# Interface mutations in a minibinder designed against fucose isomerase

The target was fucose isomerase from Actinomycetes.

Target sequence: MLKGIPPILSPDLLKVLAEMGHGDEITIADAHYPLSGAGGQIIRADGHRICDLLEAVMKYFPLDRYHEWQYALMEPVAGDTAPDIWQAYGEIIGRHEPAEATLLERFEFYGRASHSHTTIMTSETAQYANIILKKGVIVNSSEVGGN

Starting binder sequence: QSYKSPEEVAEEIVRDFRARGIDVSRDELEEFFAMVIDMMLRRAIAKGESTSDVPAEALAGGVMYLEHKANLGEIESSSEIVAEQRRIYEEFLQ

Backbone model:
């Protein structure tokens, strides 16, 4: 355990968040997400919900502000509705930086997620809860005199 | 580098689903993947995006979708999968 670091951020997850490059993607996945096809390194966050992980991750993880979207969600198929959890995602992320969500068609979402640098497996059960975050560069919002 | 073919991917799904007790036909899975690939290619073309990686990405996405649905216990047969996808695909083509 480290001072100031939420315990939910395991040593392996902290390592991954630090090592990811500009434009690399990380997927935070629901409880039933297929392990055999999950992208990259697998980090298990059993017993945690995606919002809990997102709260902790967003304290340290910059999003790619030079890209047209900063995080991706799966477009619901006809007849399904967006889950309430998406509003919570927008609120959590928005407290840290401006961010645009994109909706990816279901096969496009899975295909993109399969190339993630890392996939975090959670105990989340909400439908359509999976989220892809795109890493940016550190921007010091408290600086003045810079562009 | 070579990507897996739709036939190779269908073979892998047949083995996995059969082991899990899901009623599966290779021909139906190949039809499912063919529809997914064509739909994704048409979406990329309409957006003016590159199509070179689309078949491989569509196959990967299709596999993940099927495995995800199977983990949820939402698949009884490949006939159900194909029927649903055929309906969506026909609507997409309109």
């Amino acid at each position: 355990m480290l001072k100031g670091i939420p315990p939910i951020l395991s040593p392996d997850l902290l390592k991954v968040l630090a090592e990811m490059g500009h434009g690399d993607e990380i997927t935070i996945a629901d409880a039933h997400y297929p392990l055999s096809g999950a992208g990259g390194q697998i980090i298990r966050a059993d017993g945690h919900r995606i919002c809990d992980l997102l709260e902790a991750v967003m304290k340290y993880f910059p999003l790619d502000r030079y890209h047209e979207w900063q995080y991706a969600l799966m477009e619901p198929v006809a007849g399904d509705t967006a889950p309430d959890i998406w509003q919570a995602y927008g609120e959590i992320i928005g407290r840290h930086e401006p961010a645009e969500a994109t909706l990816l068609e279901r096969f496009e979402f899975y295909g993109r997620a399969s190339h993630s640098h890392t996939t975090i497996m959670t105990s989340e059960t909400a439908q359509y809860a999976n989220i892809i975050l795109k890493k940016g560069v550190i921007v010091n919002s408290s600086e003045v005199g810079g562009n | 580098q070579s990507y897996k073919s739709p036939e190779e991917v269908a073979e892998e799904i047949v083995r996995d689903f059969r082991a899990r007790g899901i009623d599966v036909s290779r021909d139906e899975l190949e039809e499912f993947f063919a529809m997914v690939i064509d739909m994704m290619l048409r979406r990329a073309i309409a957006k003016g995006e590159s199509t070179s990686d689309v078949p491989a990405e569509a196959l990967a996405g299709g596999v993940m979708y099927l495995e995800h649905k199977a983990n949820l216990g939402e698949i009884e047969s490949s006939s159900e999968i194909v029927a649903e996808q055929r309906r969506i695909y026909e609507e997409f083509l309109q």

All structures and outcomes reported here were computed, and none was measured experimentally.

## M40R

The first mutant placed arginine at Met40, in binder helix 2, which lay against target Phe107 and Glu108. It was predicted to bind far worse than the starting design. Arg40 still reached Glu108, but both it and the binder's neighbouring Met39 lost contact with Phe107. A charged side chain was probably a poor cover for this aromatic ring.

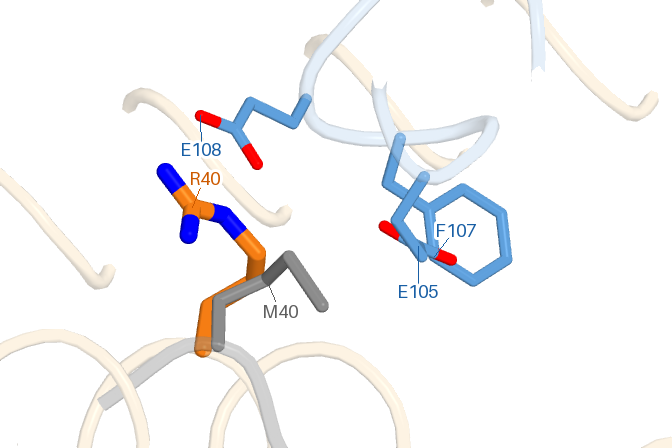
M40R near target Glu105, Phe107 and Glu108, with the old side chain in gray, the new one in orange and target residues in blue. In every panel, a dashed line is a polar contact in that particular model; the text counts only contacts that most of the models share.

## R43N

Binder Arg43, a turn further along helix 2, rested against target Glu105 and was changed to asparagine. The mutation was predicted to diminish binding sharply relative to the start. The model could not place this mutant reliably, so its contacts were unknown. Arginine's length and positive charge may both matter beside the target's acidic Glu105 and Glu108.

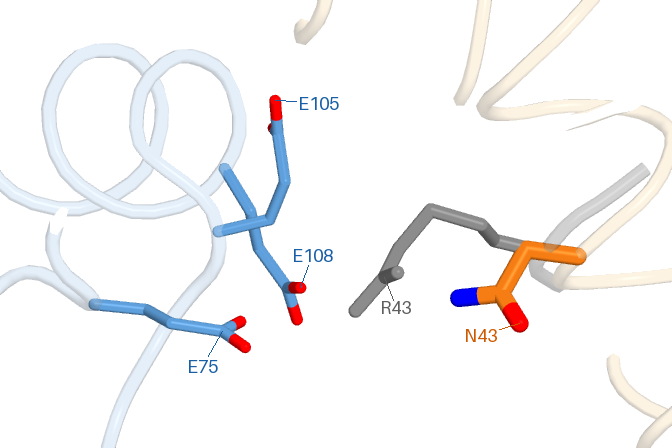
R43N laid onto the earlier design's pose, with target Glu75, Glu105 and Glu108.

## H68V

Valine replaced His68 in binder helix 3. The histidine hydrogen-bonded to target Asp30 and Tyr110 and nestled among His32, Tyr33, Pro34 and Tyr110. By the model, this mutant was much less likely to bind than the start. Val68 touched only Pro34 and Tyr110, suggesting that a short, nonpolar side chain neither filled the site nor satisfied its polar groups.

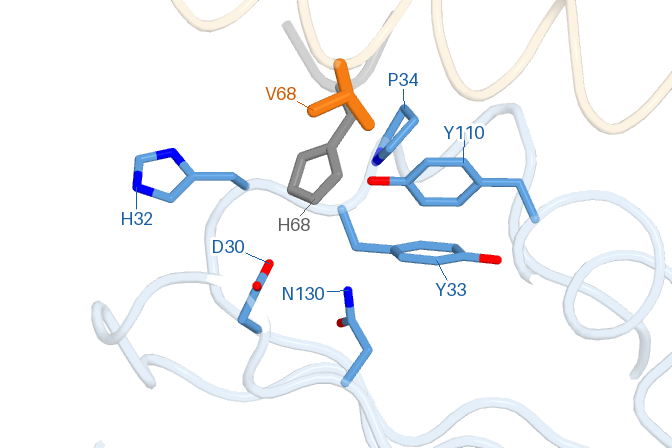
H68V among target Asp30, His32, Tyr33, Pro34 and Tyr110.

## H68E

The same binder histidine, partner to target Asp30 and Tyr110, was changed to glutamate. This was predicted to be severely damaging to the starting design. No dependable bound arrangement emerged, although repulsion between the new carboxylate and Asp30 was a plausible cause.

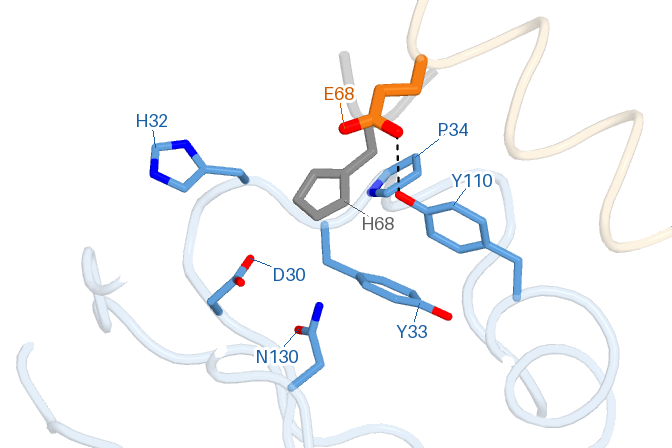
H68E with target Asp30, His32, Tyr33, Pro34 and Tyr110.

## E67Y

Binder Glu67, which leaned on target Pro34 from helix 3, became tyrosine. The mutation was predicted to be tolerated, leaving binding about the same, and the starting design was retained. Tyr67 also lay against Pro34 and found no additional partner, so the aromatic ring apparently offered little that glutamate did not.

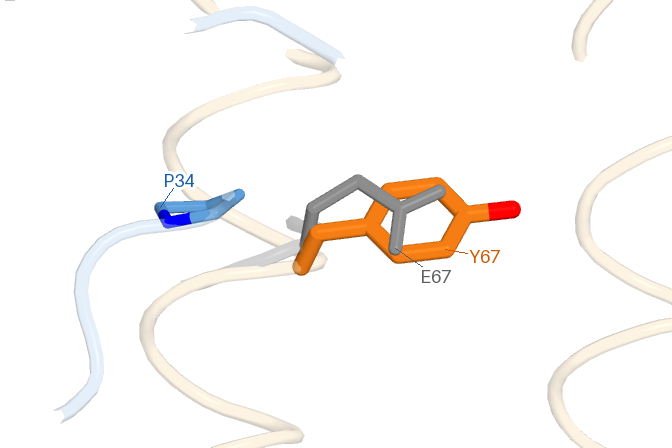
E67Y beside target Pro34.

## E84D

Glu84, in binder helix 4, only grazed target Arg106 and was shortened to aspartate. The mutant was predicted to bind far worse than the start, and its position on the target was uncertain. The marginal original contact did not explain so large an effect. Aspartate's lower helix propensity may have contributed.

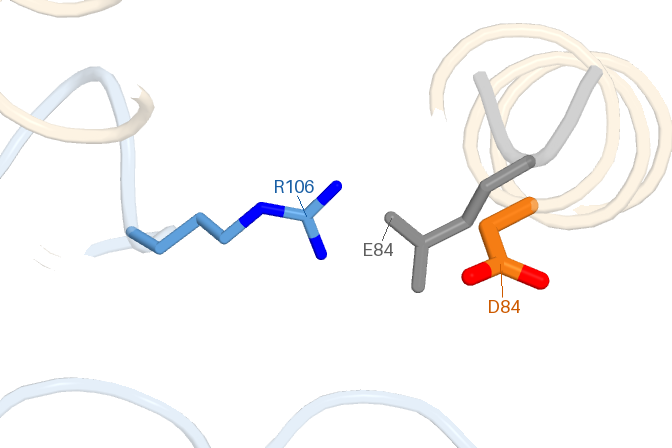
E84D beside target Arg106.

## H68W

Tryptophan was substituted for binder His68, which bridged target Asp30 and Tyr110 through hydrogen bonds. The change was predicted to diminish binding relative to the start. Trp68 kept contact with target His32, Pro34 and Tyr110 and reached Met74 and Tyr128, but gave up the hydrogen bonds and the Tyr33 contact. Elsewhere, binder Arg43 gained a salt bridge to target Glu105, binder Met39 left target Phe107, and binder Asn71 lost its hydrogen bond to the target His32 backbone. The larger ring apparently could not make up for the lost polar interactions.

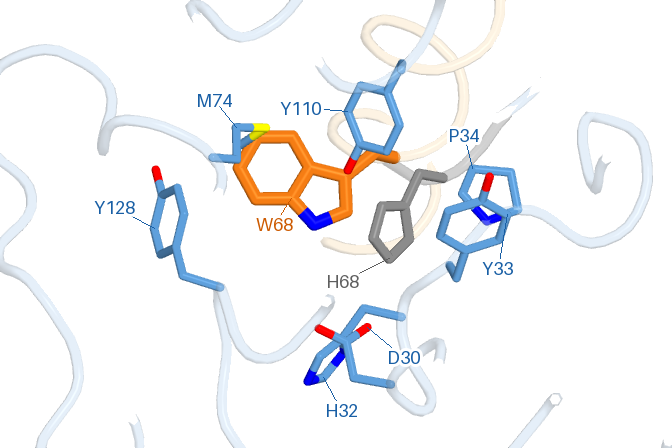
H68W with target Asp30, His32, Tyr33, Pro34, Met74, Tyr110 and Tyr128.

## H68K

Lysine took the place of binder His68, between target Asp30, Tyr110 and the His32–Pro34 loop segment. The model rated this mutant far less likely to bind than the start and gave it no trustworthy placement. Although lysine could in principle pair with Asp30, a flexible amine was probably a poor substitute for a flat ring that both packed and hydrogen-bonded.

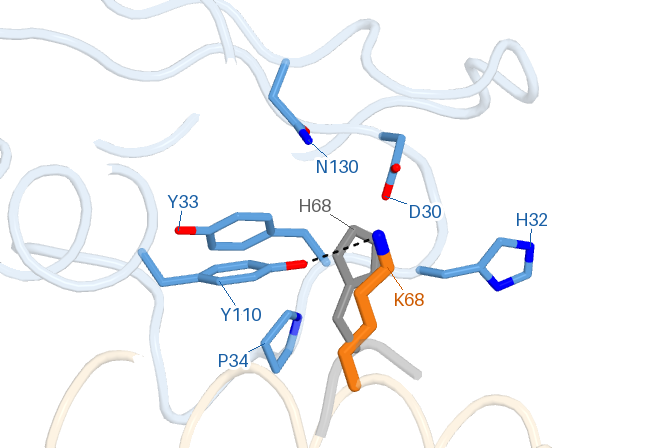
H68K among target Asp30, His32, Tyr33, Pro34 and Tyr110.

## M40T

Binder Met40, in contact with target Phe107 and Glu108, was changed to threonine. The mutation was predicted to be highly damaging, and the start remained the best design so far. The modelled complex was too uncertain to assign contacts. Threonine is short, polar and less suited to helices, and together with M40R this result suggested a need for a long, nonpolar side chain against Phe107.

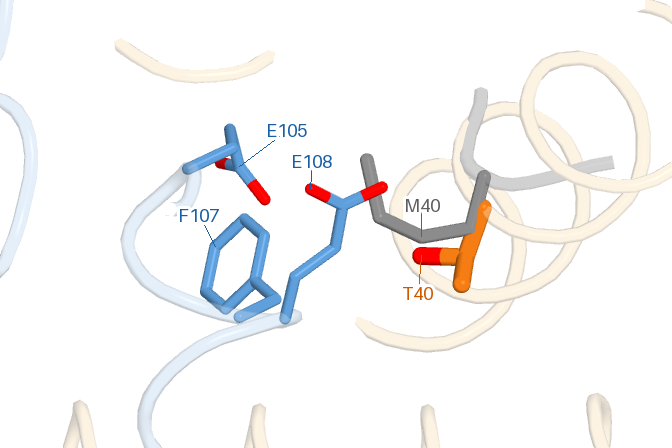
M40T near target Glu105, Phe107 and Glu108.

## I88E

Ile88, in binder helix 4, made only glancing contact with target Arg106 and was replaced by glutamate. This mutant was predicted to bind far better than the start. Glu88 formed a salt bridge with Arg106, while binder Tyr65 lost its hydrogen bond to that arginine and binder Met39 lost contact with target Phe107. Giving the arginine an oppositely charged partner probably outweighed these losses. I88E was carried forward.

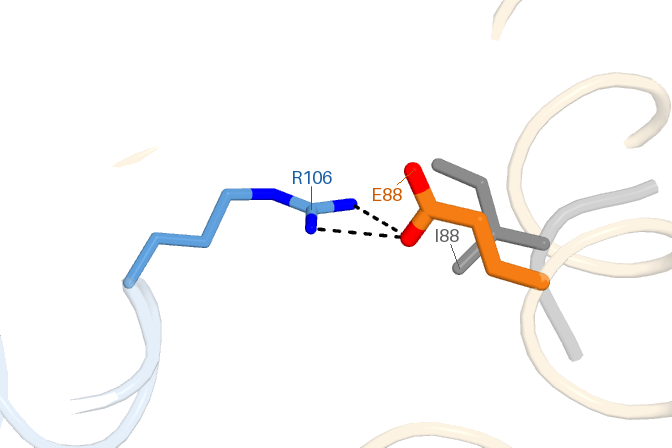
I88E beside target Arg106.

## E67R

In the I88E design, binder Glu67, which touched target Pro34, was changed to arginine. The mutation was predicted to boost binding further. Arg67 preserved the Pro34 contact and added a hydrogen bond to target Ser36. Neither glutamate nor tyrosine had made this bond, so arginine's reach and donor groups were the likely advantage. I88E+E67R became the best design so far.

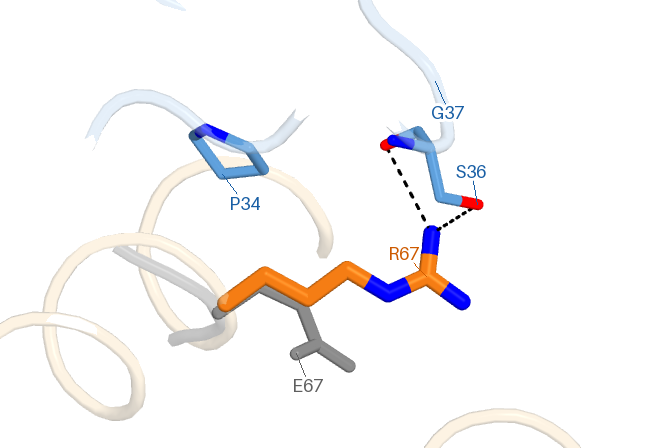
E67R with target Pro34, Ser36 and Gly37.

## E57I

Binder Glu57, in helix 3, lay against target His115 and was mutated to isoleucine. Predicted binding was about the same as for I88E+E67R, and the mutation was not kept. Ile57 contacted target Gly111 instead, apparently trading one peripheral contact for another of similar value.

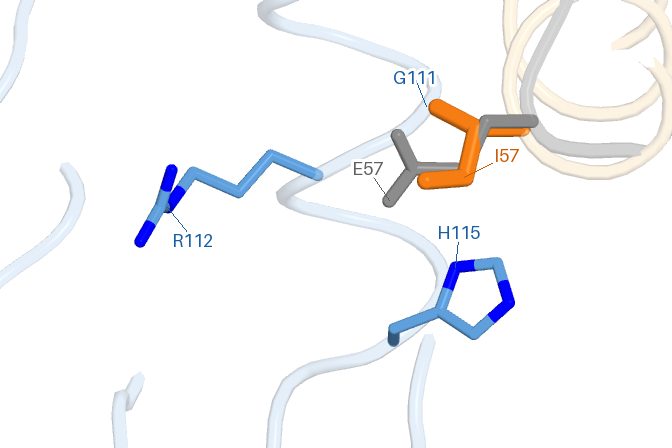
E57I near target Gly111, Arg112 and His115.

## E57S

Serine was also tried in place of binder Glu57, next to target His115. It was predicted to be tolerated, with no clear change, and the best design so far kept its glutamate. Ser57 merely brushed target Gly111 and His115. The similar results for acidic, nonpolar and small polar residues suggested that this position contributed little.

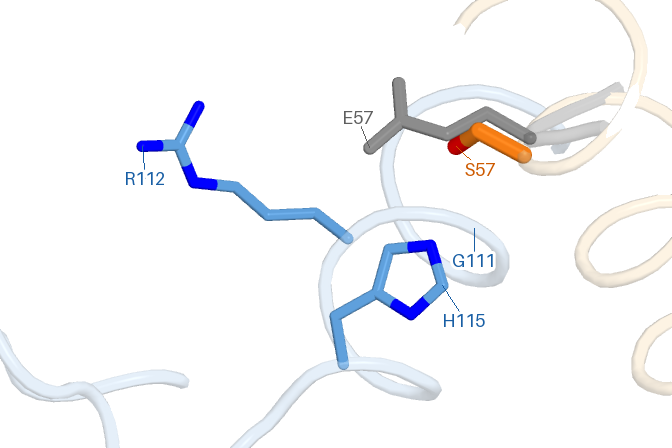
E57S near target Gly111, Arg112 and His115.

## G61M

Gly61, in binder helix 3, sat just within reach of target Phe107, Tyr110 and Gly111 and was replaced by methionine. The mutant was predicted to bind far worse than I88E+E67R. Met61 pressed against Tyr110 and Gly111, and contacts shifted across the interface. Binder Arg67 lost target Pro34 and Ser36, and binder Met64 exchanged target Tyr33 for Ser36. In binder helix 2, Met39 met target Glu105 and Arg43 formed a salt bridge with target Glu108. Glycine probably allowed a close approach of helix 3 that the added bulk disturbed.

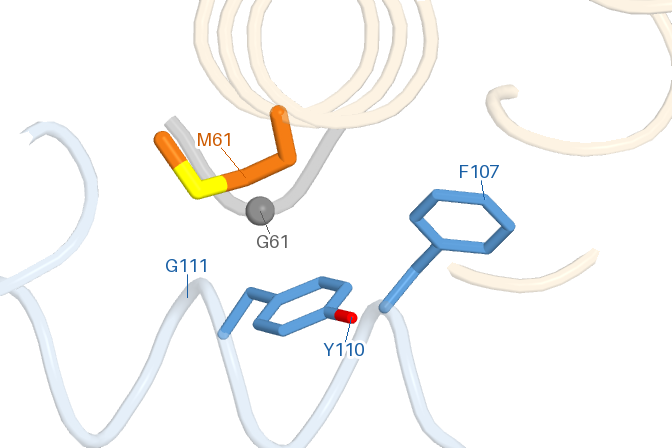
G61M facing target Phe107, Tyr110 and Gly111.

## L72F

Binder Leu72, which rested on target His32 from helix 3, became phenylalanine. By the model, this mutant was less likely to bind than the best design so far. Phe72 retained His32 and reached target Asp30, Ala126 and Gln127. Binder Asn71 gained a backbone hydrogen bond to His32, and binder Glu74 a hydrogen bond to Gln127. These added contacts did not explain the decline, though a larger nonpolar group beside Asp30 may have carried a cost.

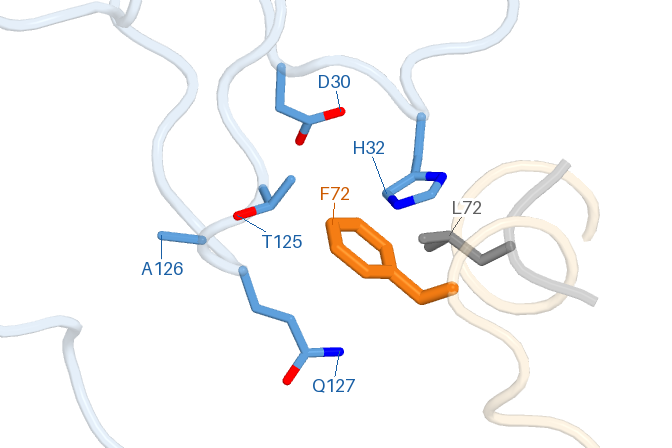
L72F with target Asp30, His32, Thr125, Ala126 and Gln127.

## H68R

Arginine replaced binder His68, which in I88E+E67R still hydrogen-bonded to target Asp30 and Tyr110 and lay along His32–Pro34. The mutation was predicted to be damaging and was not adopted. Arg68 formed a salt bridge with Asp30, hydrogen-bonded to Tyr110 and kept most of the packing, but no longer touched Tyr33. Binder Asn71 also lost its hydrogen bond and packing with target His32. Satisfying the polar partners thus seemed insufficient without histidine's compact shape.

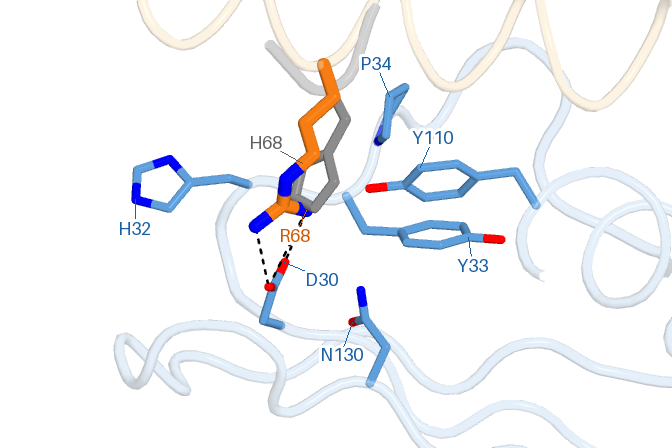
H68R among target Asp30, His32, Tyr33, Pro34 and Tyr110.

## H68K on I88E+E67R

Lysine was again substituted for binder His68, the partner of target Asp30 and Tyr110, this time in the best design so far. It was predicted to diminish binding, though less steeply than in the starting design. Lys68 touched target Pro34 and hydrogen-bonded to Tyr110 but did not pair with Asp30. Binder Asn71 lost its hold on target His32, and binder Glu88 came near the like-charged target Glu105. As with the other replacements, losing histidine's combination of shape and hydrogen bonding was the likely cause.

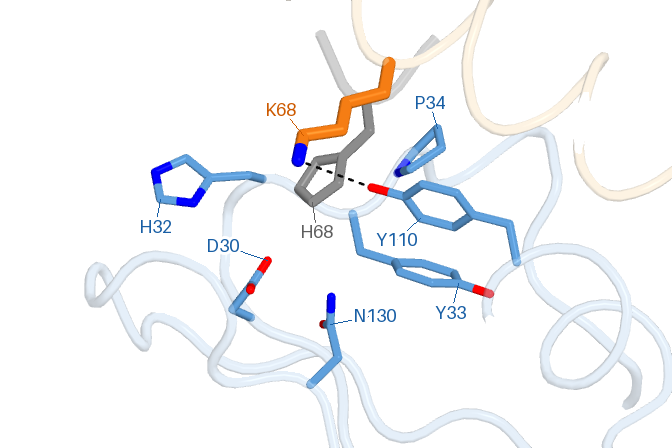
H68K with target Asp30, His32, Tyr33, Pro34 and Tyr110.

## I88E+E67R

The best design of the series carried I88E+E67R. It was predicted to bind far better than the start, with a confidently modelled interface.

Final binder sequence: QSYKSPEEVAEEIVRDFRARGIDVSRDELEEFFAMVIDMMLRRAIAKGESTSDVPAEALAGGVMYLRHKANLGEIESSSEIVAEQRREYEEFLQ

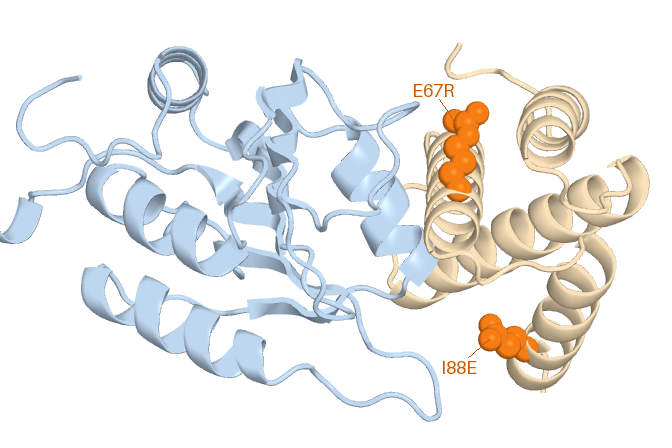
The whole final complex, with the target in pale blue, the binder in pale orange and the side chains of I88E+E67R as orange spheres.

Along the target helix bearing Arg106 and Phe107, the predictions favored nonpolar packing bordered by complementary charges. Binder Phe32, Val36, Met40 and Tyr65 gathered around Phe107. Of these only position 40 was varied, and methionine was strongly preferred to a charged or short polar residue. An acid at binder position 88 suited target Arg106, which also hydrogen-bonded to binder Gln85, while the long, basic Arg43 and Lys47 of the binder paired with target Glu105 and Glu108.

Against the target's Asp30–Gly37 loop and Tyr110, the predictions favored histidine at binder position 68 over every alternative tried, and arginine at 67 to reach target Ser36. Binder Met64, Asn71 and Leu72 completed this surface, and position 57 accepted varied chemistry. The model disfavored added bulk at binder Gly61 and Leu72, even where it created contacts, as well as the shorter side chains tried at Arg43 and Glu84.